Antibody Fv designs against succinate dehydrogenase assembly factor 2

The target was succinate dehydrogenase assembly factor 2 from Methylicorpusculum, or possibly one domain of it. The site comprised its N-terminal tail, the helix that follows, and a helical stretch further along the chain.

Target sequence: MANISQLRWQCRRGTLELDLMLMRYLEACYECASPDEQAWFVELLTLQDNVLMPLLMGEQQAETENLRFIVEKIRSVPPSQSVSP

Starting Fv: VH: DVQLQESGPSLVKPSQTLSLTCSVTGDSVSNLSLSWIRKFPGNRLEYMGFVDDEDFEGYNPSLKSRISITRDTSKNQYYLDLNSVTTEDTATYYCANRRYDYWGQGTLVTVSA VL: DIVLTQSPATLSVTPGNSVSLSCRASQSVLLLLHWYQQKSHESPRLLIKYASQRMSGIPSRFSGSGSGTDFTLSINSVETEDFGMYFCQQIWGDPETFGGGTKLEIK

The predicted pose of the binder on its target:
């Protein structure tokens, strides 16, 4: 069984932009995603912030098609409610 | 920089409640998420549970009826309560943050009549 | 529970030689596996997070590899300060679990 509480913790990078984008995806998309997409998201979360930030900001393209897919999915989630006040 | 330290009794009698405190110092840690882990004689490690920075909590199912993990953000302290202990609860108890990059030094608790 | 099986249980090595420690999971844990060193009377020290990412301050002779169910911690040119216990931990499943450990000792 996936440890959702651990994933929520891994989404908290201490950077407002990363936290908002990752948490929006986790809350809106993760549980309904295919097992492959879920694994790609988990892989993305293992990246260091200096790699992850340019990918999510659209400044660099991910090296694999799987990571490019999940980055685009995360970037496409509309802001519905802020995770910060 | 974060420092963690466990405190509490080193000897507890069977059937009593084991109560430990993890004190956190260093940066402003009101948002620290914290886990409790114990190491039995014979070098077996067991994850016990956590409390996070939004007061969500989760427990190892093997302990779920006996364990409570709480915190007091005004004191930067985290608490472990384990009810109805037996000699099989004798272990060194650690607190660690959820990223596991900071650990306390551990405190040995012996459960003995 | 996801069972992590570490092998060998004990590994005797002469300083200067290289070793590999195995951790096998009963089901996939993706990349969510950590490696720890624990010396006598000390707390665990996180060496490698997420299978392969060496923590700051850990010597480059330590490296990790693997994904899914099979993971390896490698130590090139073992030094005397490296002797002690090594544990793997998975954080994918609920509950999180640890392996039984490998003792690295001087030959």
């Amino acid at each position: 069984m996936a440890n959702i509480s651990q994933l929520r913790w891994q989404c908290r990078r201490g950077t407002l932009e990363l936290d908002l984008m990752l948490m929006r995806y986790l809350e809106a998309c993760y549980e309904c995603a295919s097992p492959d997409e879920q694994a790609w998201f988990v892989e993305l979360l293992t990246l260091q912030d200096n790699v992850l930030m340019p990918l999510l900001m659209g400044e660099q393209q991910a090296e694999t098609e799987n990571l490019r897919f999940i980055v685009e999915k995360i970037r496409s989630v509309p802001p519905s409610q802020s995770v910060s006040p | 920089d974060v420092q963690l330290q466990e405190s509490g009794p080193s000897l507890v009698k069977p059937s009593q409640t084991l109560s430990l405190t993890c004190s956190v110092t260093g940066d402003s840690v009101s948002n620290l998420s914290l886990s409790w882990i114990r190491k039995f004689p014979g070098n077996r490690l067991e994850y016990m549970g956590f409390v996070d920075d939004e007061d969500f909590e989760g427990y190892n199912p093997s302990l779920k009826s006996r364990i409570s993990i709480t915190r007091d953000t005004s004191k930067n302290q985290y608490y472990l309560d384990l009810n109805s202990v037996t000699t099989e609860d004798t272990a060194t108890y650690y607190c660690a943050n959820r990223r596991y990059d900071y650990w306390g030094q551990g405190t040995l608790v012996t459960v003995s009549a | 529970d996801i069972v992590l099986t570490q092998s060998p249980a004990t590994l005797s090595v002469t300083p200067g030689n290289s070793v590999s420690l195995s951790c096998r999971a009963s089901q996939s844990v993706l990349l969510l596996l950590h490696w720890y060193q624990q010396k006598s009377h000390e707390s665990p020290r996180l060496l490698i997070k997420y299978a392969s990412q060496r923590m700051s301050g850990i010597p480059s002779r330590f490296s990790g590899s693997g994904s899914g169910t099979d993971f390896t911690l490698s130590i090139n040119s073992v030094e005397t300060e490296d002797f002690g216990m090594y544990f793997c931990q998975q954080i994918w499943g609920d509950p999180e679990t640890f392996g039984g450990g490998t003792k690295l000792e001087i030959k």

All structures and outcomes here were computed, and none was tested experimentally. HC and LC mark the binder's heavy and light chains, each numbered sequentially, and residues without a chain label belong to the target. Each mutant was built on and compared with the parent sequence, meaning the best design up to that point.

Mutant 1. HC R98L replaced a CDR-H3 arginine that lay against W9. The edit was predicted to be harmful, and the parent sequence was kept. No reliable binding pose emerged, so the cause was uncertain, but a branched leucine may cover the flat indole ring less well than arginine does.

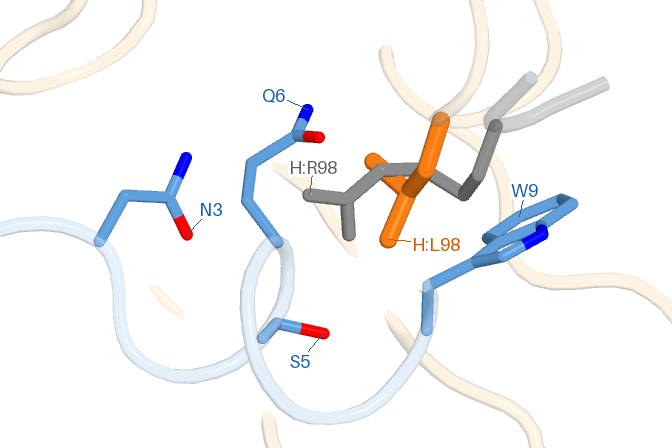
HC R98L near target N3, S5, Q6 and W9, with the old side chain gray, the new one orange and target residues blue. Dashes in these pictures mark polar contacts in a single prediction; the discussion ignores those that don't recur across predictions.

Mutant 2. HC R99A shortened the next CDR-H3 arginine, which also rested on W9. This was computed to be favorable, and the mutant became the parent sequence. Alanine still reached W9, suggesting that a methyl group sufficed. Removing a flexible cation near the target's R12 and R13 may also have helped.

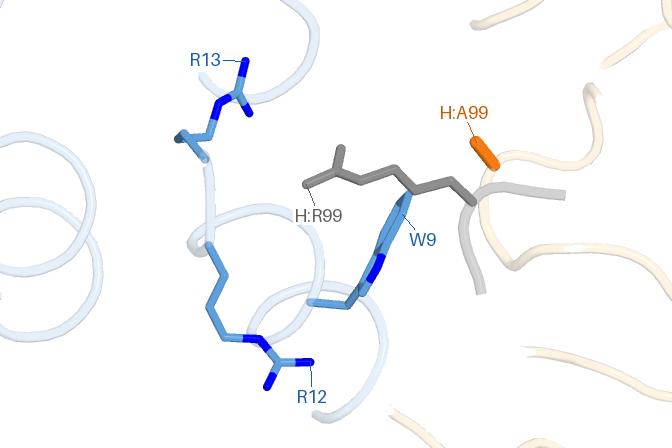
HC R99A with target W9, R12 and R13.

Mutant 3. HC A99N was combined with LC Q53E/G93S. HC A99 had contacted W9, LC Q53 in CDR-L2 had hydrogen-bonded to the T46 backbone, and LC G93 in CDR-L3 had grazed M1 and N3. The set was predicted to be very harmful and was dropped. The asparagine stayed on W9, the glutamate bonded to Q48 instead of T46, and the serine bonded to the M1 backbone. Hydrogen bonds to N3 and an HC S33 contact with W9 also appeared. These gains left the decline unexplained, although polar groups can cost more to desolvate than their bonds repay.

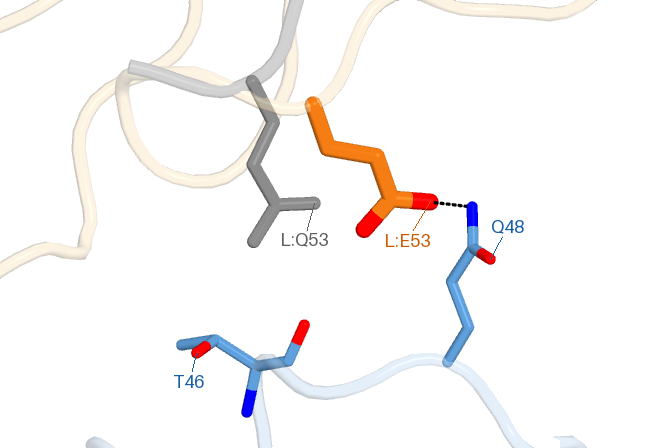
LC Q53E with target T46 and Q48.

Mutant 4. LC L32A/D94F changed a CDR-L1 leucine touching V42 and a CDR-L3 aspartate that met N3 and paired backbone to backbone with M1. The pair was computed to be strongly unfavorable and was discarded. The model could not place the Fv with confidence. Lost hydrophobic cover on V42 or a bulky ring beside the tail could have been responsible.

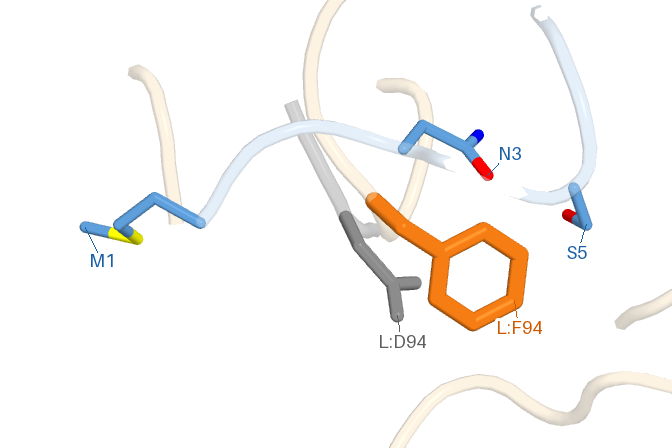
LC D94F laid onto the earlier design's pose, with target M1, N3 and S5.

Mutant 5. HC R98F was paired with LC G93A. The arginine had lain on W9, while the glycine had only brushed M1 and N3. Together the edits were predicted to be helpful, and both entered the parent sequence. The phenylalanine contacted S5, Q6 and W9, and its backbone hydrogen-bonded to Q6. The alanine remained peripheral. The LC I91 backbone and LC E96 gained bonds to N3, while LC W92 lost contact with A2. A flat ring plausibly suited this helix face, though neither edit was isolated.

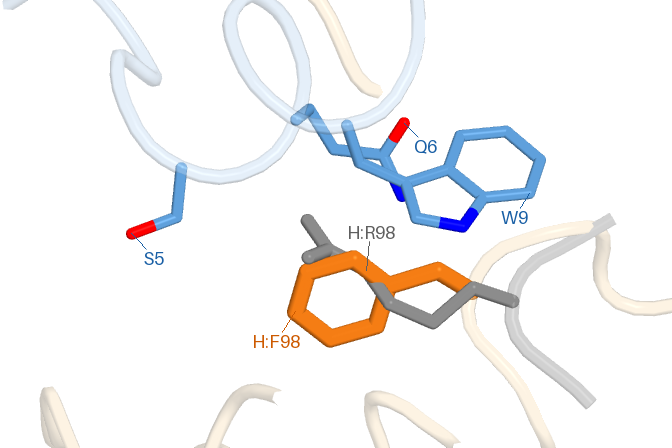
HC R98F with target S5, Q6 and W9.

Mutant 6. LC L32T put a smaller, polar residue in place of the leucine against V42. The prediction was unfavorable, so leucine stayed. Threonine hardly reached V42, and a new hydrogen bond from LC Y50 to Q10 apparently did not make up for the lost nonpolar contact.

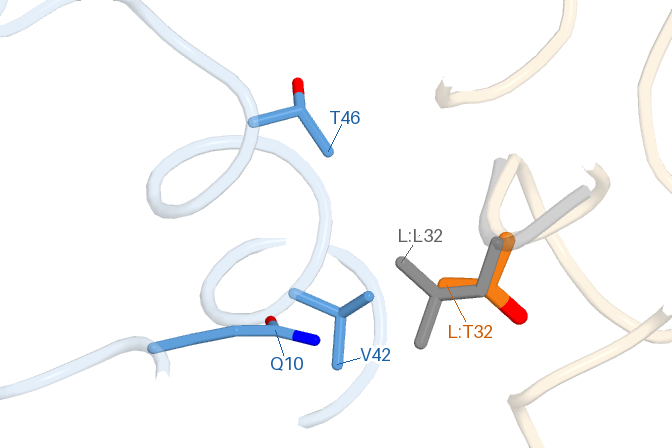
LC L32T with target Q10, V42 and T46.

Mutant 7. HC A99F and LC I91Y introduced rings at two CDR3 positions. The alanine had touched W9, and the isoleucine had rested on Q6 with its backbone bonded to N3. Predicted to be very harmful, the pair was set aside. No dependable pose was found, perhaps because one or both rings crowded the center of the interface.

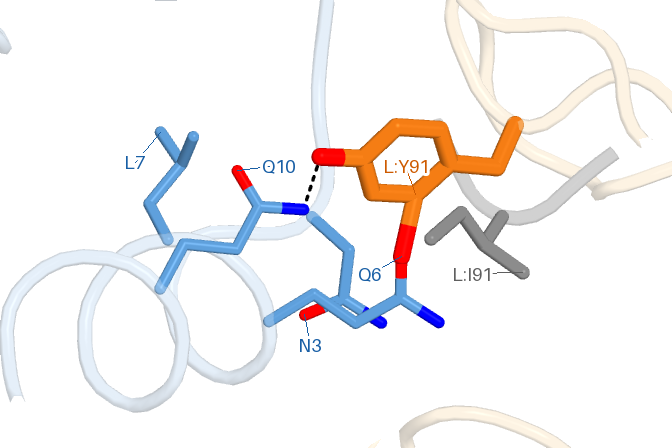
LC I91Y with target N3, Q6, L7 and Q10.

Mutant 8. LC L32F exchanged the leucine on V42 for an aromatic residue. This edit alone was computed to be strongly unfavorable and was not kept. The docking became uncertain. With threonine also worse, the position seemed to need leucine's size and shape as well as its hydrophobicity.

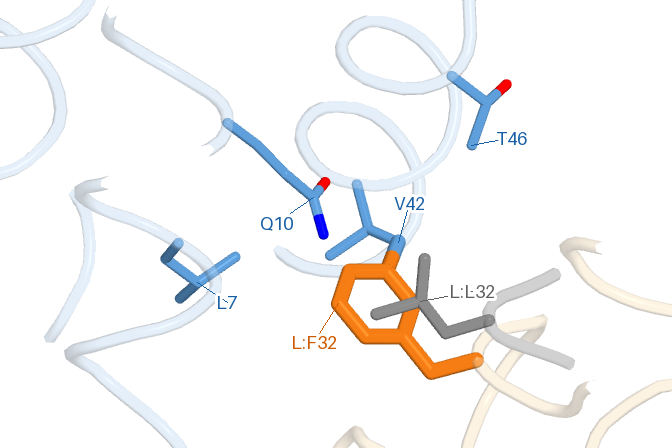
LC L32F with target L7, Q10, V42 and T46.

Mutant 9. HC F98W/Y100E was joined by LC Y50F. HC F98 had covered S5, Q6 and W9, HC Y100 had skimmed Q6, and LC Y50 in CDR-L2 had leaned on T46. The combination was predicted to be highly harmful, leaving the parent sequence unchanged. Without a credible pose, the effects of the larger ring, the added charge and the missing hydroxyl could not be separated.

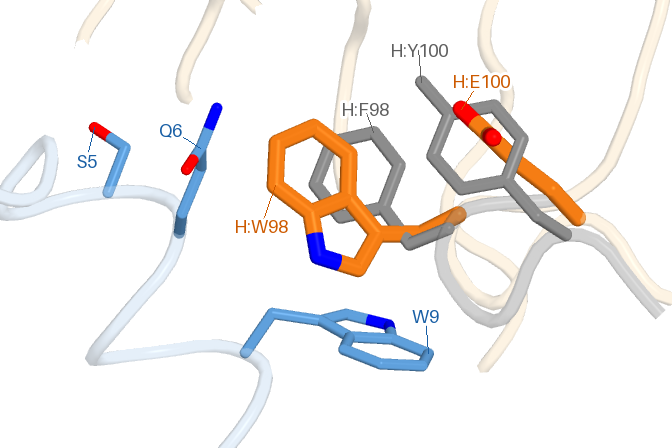
HC F98W/Y100E with target S5, Q6 and W9.

Mutant 10. HC D52L came with LC Q53T/A93S. HC D52 in CDR-H2 had lightly touched S5 and R8, LC Q53 had bonded to the T46 backbone, and LC A93 had grazed M1 and N3. The result was computed to be very unfavorable, and none of the edits was retained. The Fv adopted a different pose, with the leucine against D19, L20 and M23 and neither new LC residue in steady contact. Trading an acid for a hydrophobe may have favored this other patch while the shorter threonine gave up an anchor.

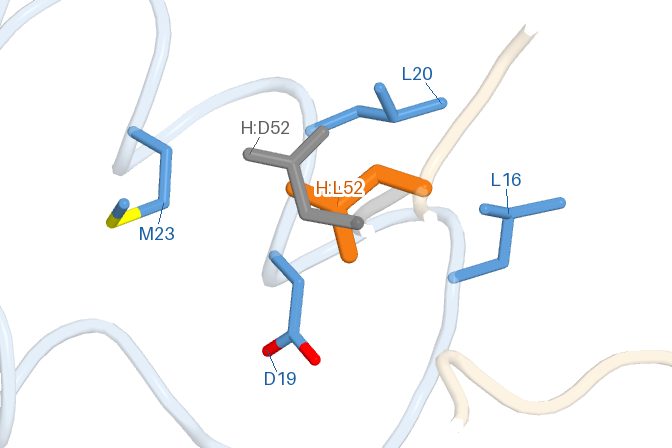
HC D52L, with the old binder laid onto the new pose, beside target L16, D19, L20 and M23.

Mutant 11. HC D53N/F98H/A99F altered a CDR-H2 aspartate at the edge of R12, the phenylalanine on S5, Q6 and W9, and the alanine on W9. A strongly harmful effect was predicted, and the mutant was abandoned. No pose could be trusted. As in mutant 7, a ring at HC 99 may have been too large, though the polar histidine and lost charge could also have mattered.

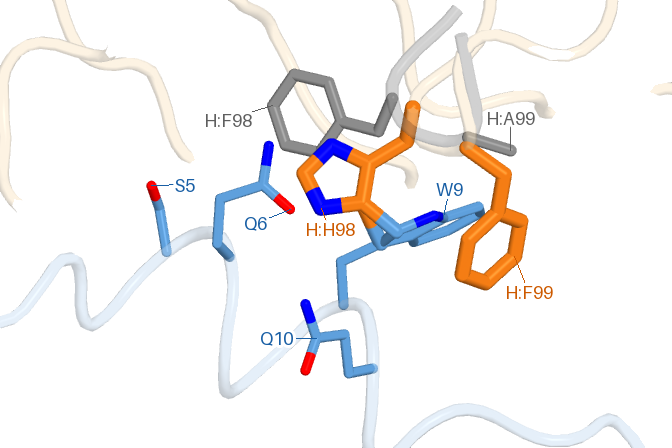
HC F98H/A99F with target S5, Q6, W9 and Q10.

Mutant 12. HC F98T accompanied LC L32F/D94P. The old residues had contacted S5, Q6 and W9 (HC F98), V42 (LC L32), and M1 and N3 (LC D94). This set was computed to be markedly unfavorable and went no further. The complex had no well-defined arrangement. LC L32F had done similar damage alone, so little could be inferred about the other edits.

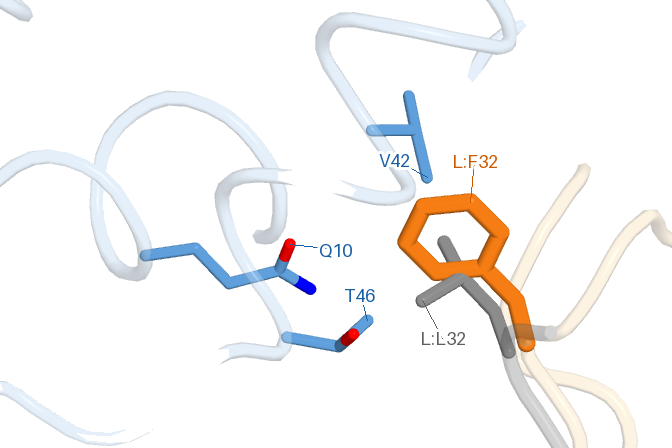
LC L32F laid onto the earlier design's pose, with target Q10, V42 and T46.

Mutant 13. HC E54P/F56Y in CDR-H2 was combined with LC L30P in CDR-L1. The glutamate had formed a salt bridge with R12, the phenylalanine had brushed R8, and the leucine had touched A39 and V42. The edits were predicted to be helpful, and all three joined the parent sequence. HC P54 made no persistent contact, but R12 gained a salt bridge to HC D52 and a hydrogen bond to HC S33. HC Y56 still only brushed R8, and LC P30 kept just A39. The prolines may have stiffened their loops in useful shapes, but the credit could not be divided.

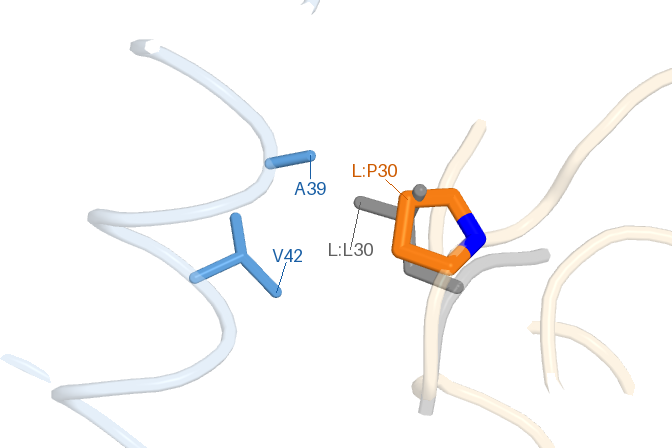
LC L30P with target A39 and V42.

Mutant 14. HC F98L was made with LC Y50R/A93S. HC F98 had lain on S5 and W9 with its backbone bonded to Q6, LC Y50 had contacted T46, and LC A93 had skimmed the tail. The mutant was computed to be very unfavorable and was passed over. Its placement was unresolved. Leucine at HC 98 had also fared poorly in mutant 1, making it a plausible contributor.

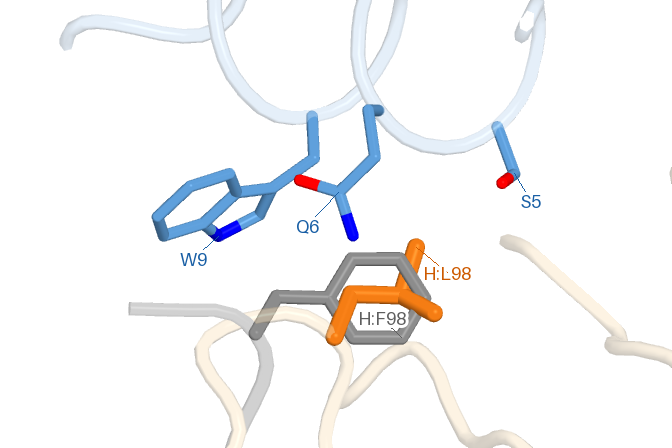
HC F98L with target S5, Q6 and W9.

Mutant 15. HC S33N/Y56Q was tried with LC Y50R. HC S33 in CDR-H1 had hydrogen-bonded to R12, HC Y56 had grazed R8, and LC Y50 had rested on T46. These edits were predicted to be very harmful, and the parent sequence stood. The pose shifted. The asparagine lay on W9, the glutamine had no stable contact, and the arginine bonded to Q10 while still touching T46. The HC D52 salt bridge to R12, the LC L31 contact with E43 and the LC Q53 bond to T46 were all lost, which probably outweighed the new contacts.

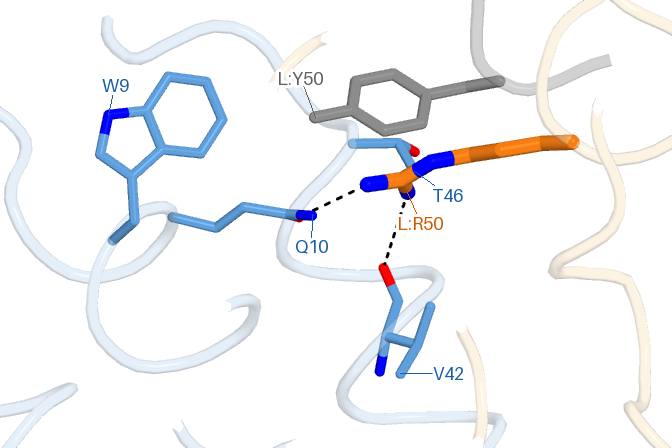
LC Y50R with target W9, Q10, V42 and T46.

The best design overall was mutant 13, carrying HC E54P/F56Y/R98F/R99A and LC L30P/G93A. It was predicted to be far better than the starting Fv, with a confidently modelled interface.

Final Fv: VH: DVQLQESGPSLVKPSQTLSLTCSVTGDSVSNLSLSWIRKFPGNRLEYMGFVDDPDYEGYNPSLKSRISITRDTSKNQYYLDLNSVTTEDTATYYCANFAYDYWGQGTLVTVSA VL: DIVLTQSPATLSVTPGNSVSLSCRASQSVPLLLHWYQQKSHESPRLLIKYASQRMSGIPSRFSGSGSGTDFTLSINSVETEDFGMYFCQQIWADPETFGGGTKLEIK

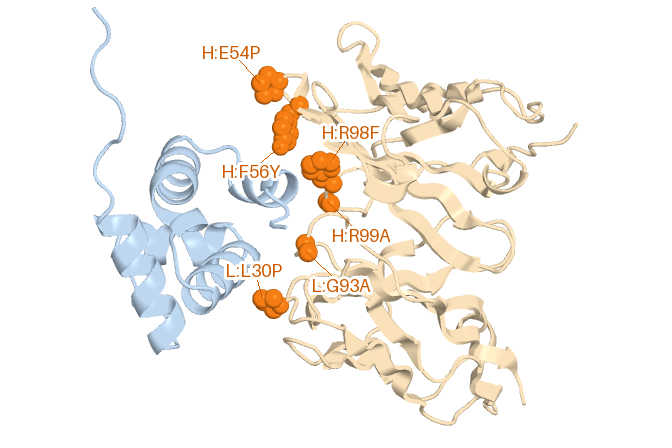
The final complex, with the target pale blue, the binder pale orange and side chains that differ from the start as orange spheres.

Against this target, the predictions favored phenylalanine at HC 98 and a small residue at HC 99 around W9, with HC F50 against S5. R12 was held by an acid at HC 52 and a small hydroxyl at HC 33. On the other helical stretch, they favored leucine at LC 32 for V42, flanked by LC P30 on A39, LC L31 on E43 and LC W92 on Q38 and V42. T46 was met by the LC Y50 ring and the LC Q53 amide. CDR-L3 secured M1 and N3 through backbone hydrogen bonds from LC I91, W92 and D94, aided by LC E96.

The clearest things to avoid, each computed as a single edit, were threonine or phenylalanine at LC 32 and leucine at HC 98. Rings at HC 99 or LC 91, arginine at LC 50, serine at LC 93 and replacements for HC S33, HC D52 or LC Q53 appeared only in unfavorable combinations, so the case against each was weaker. New hydrogen bonds were not enough to improve a prediction when established contacts were given up.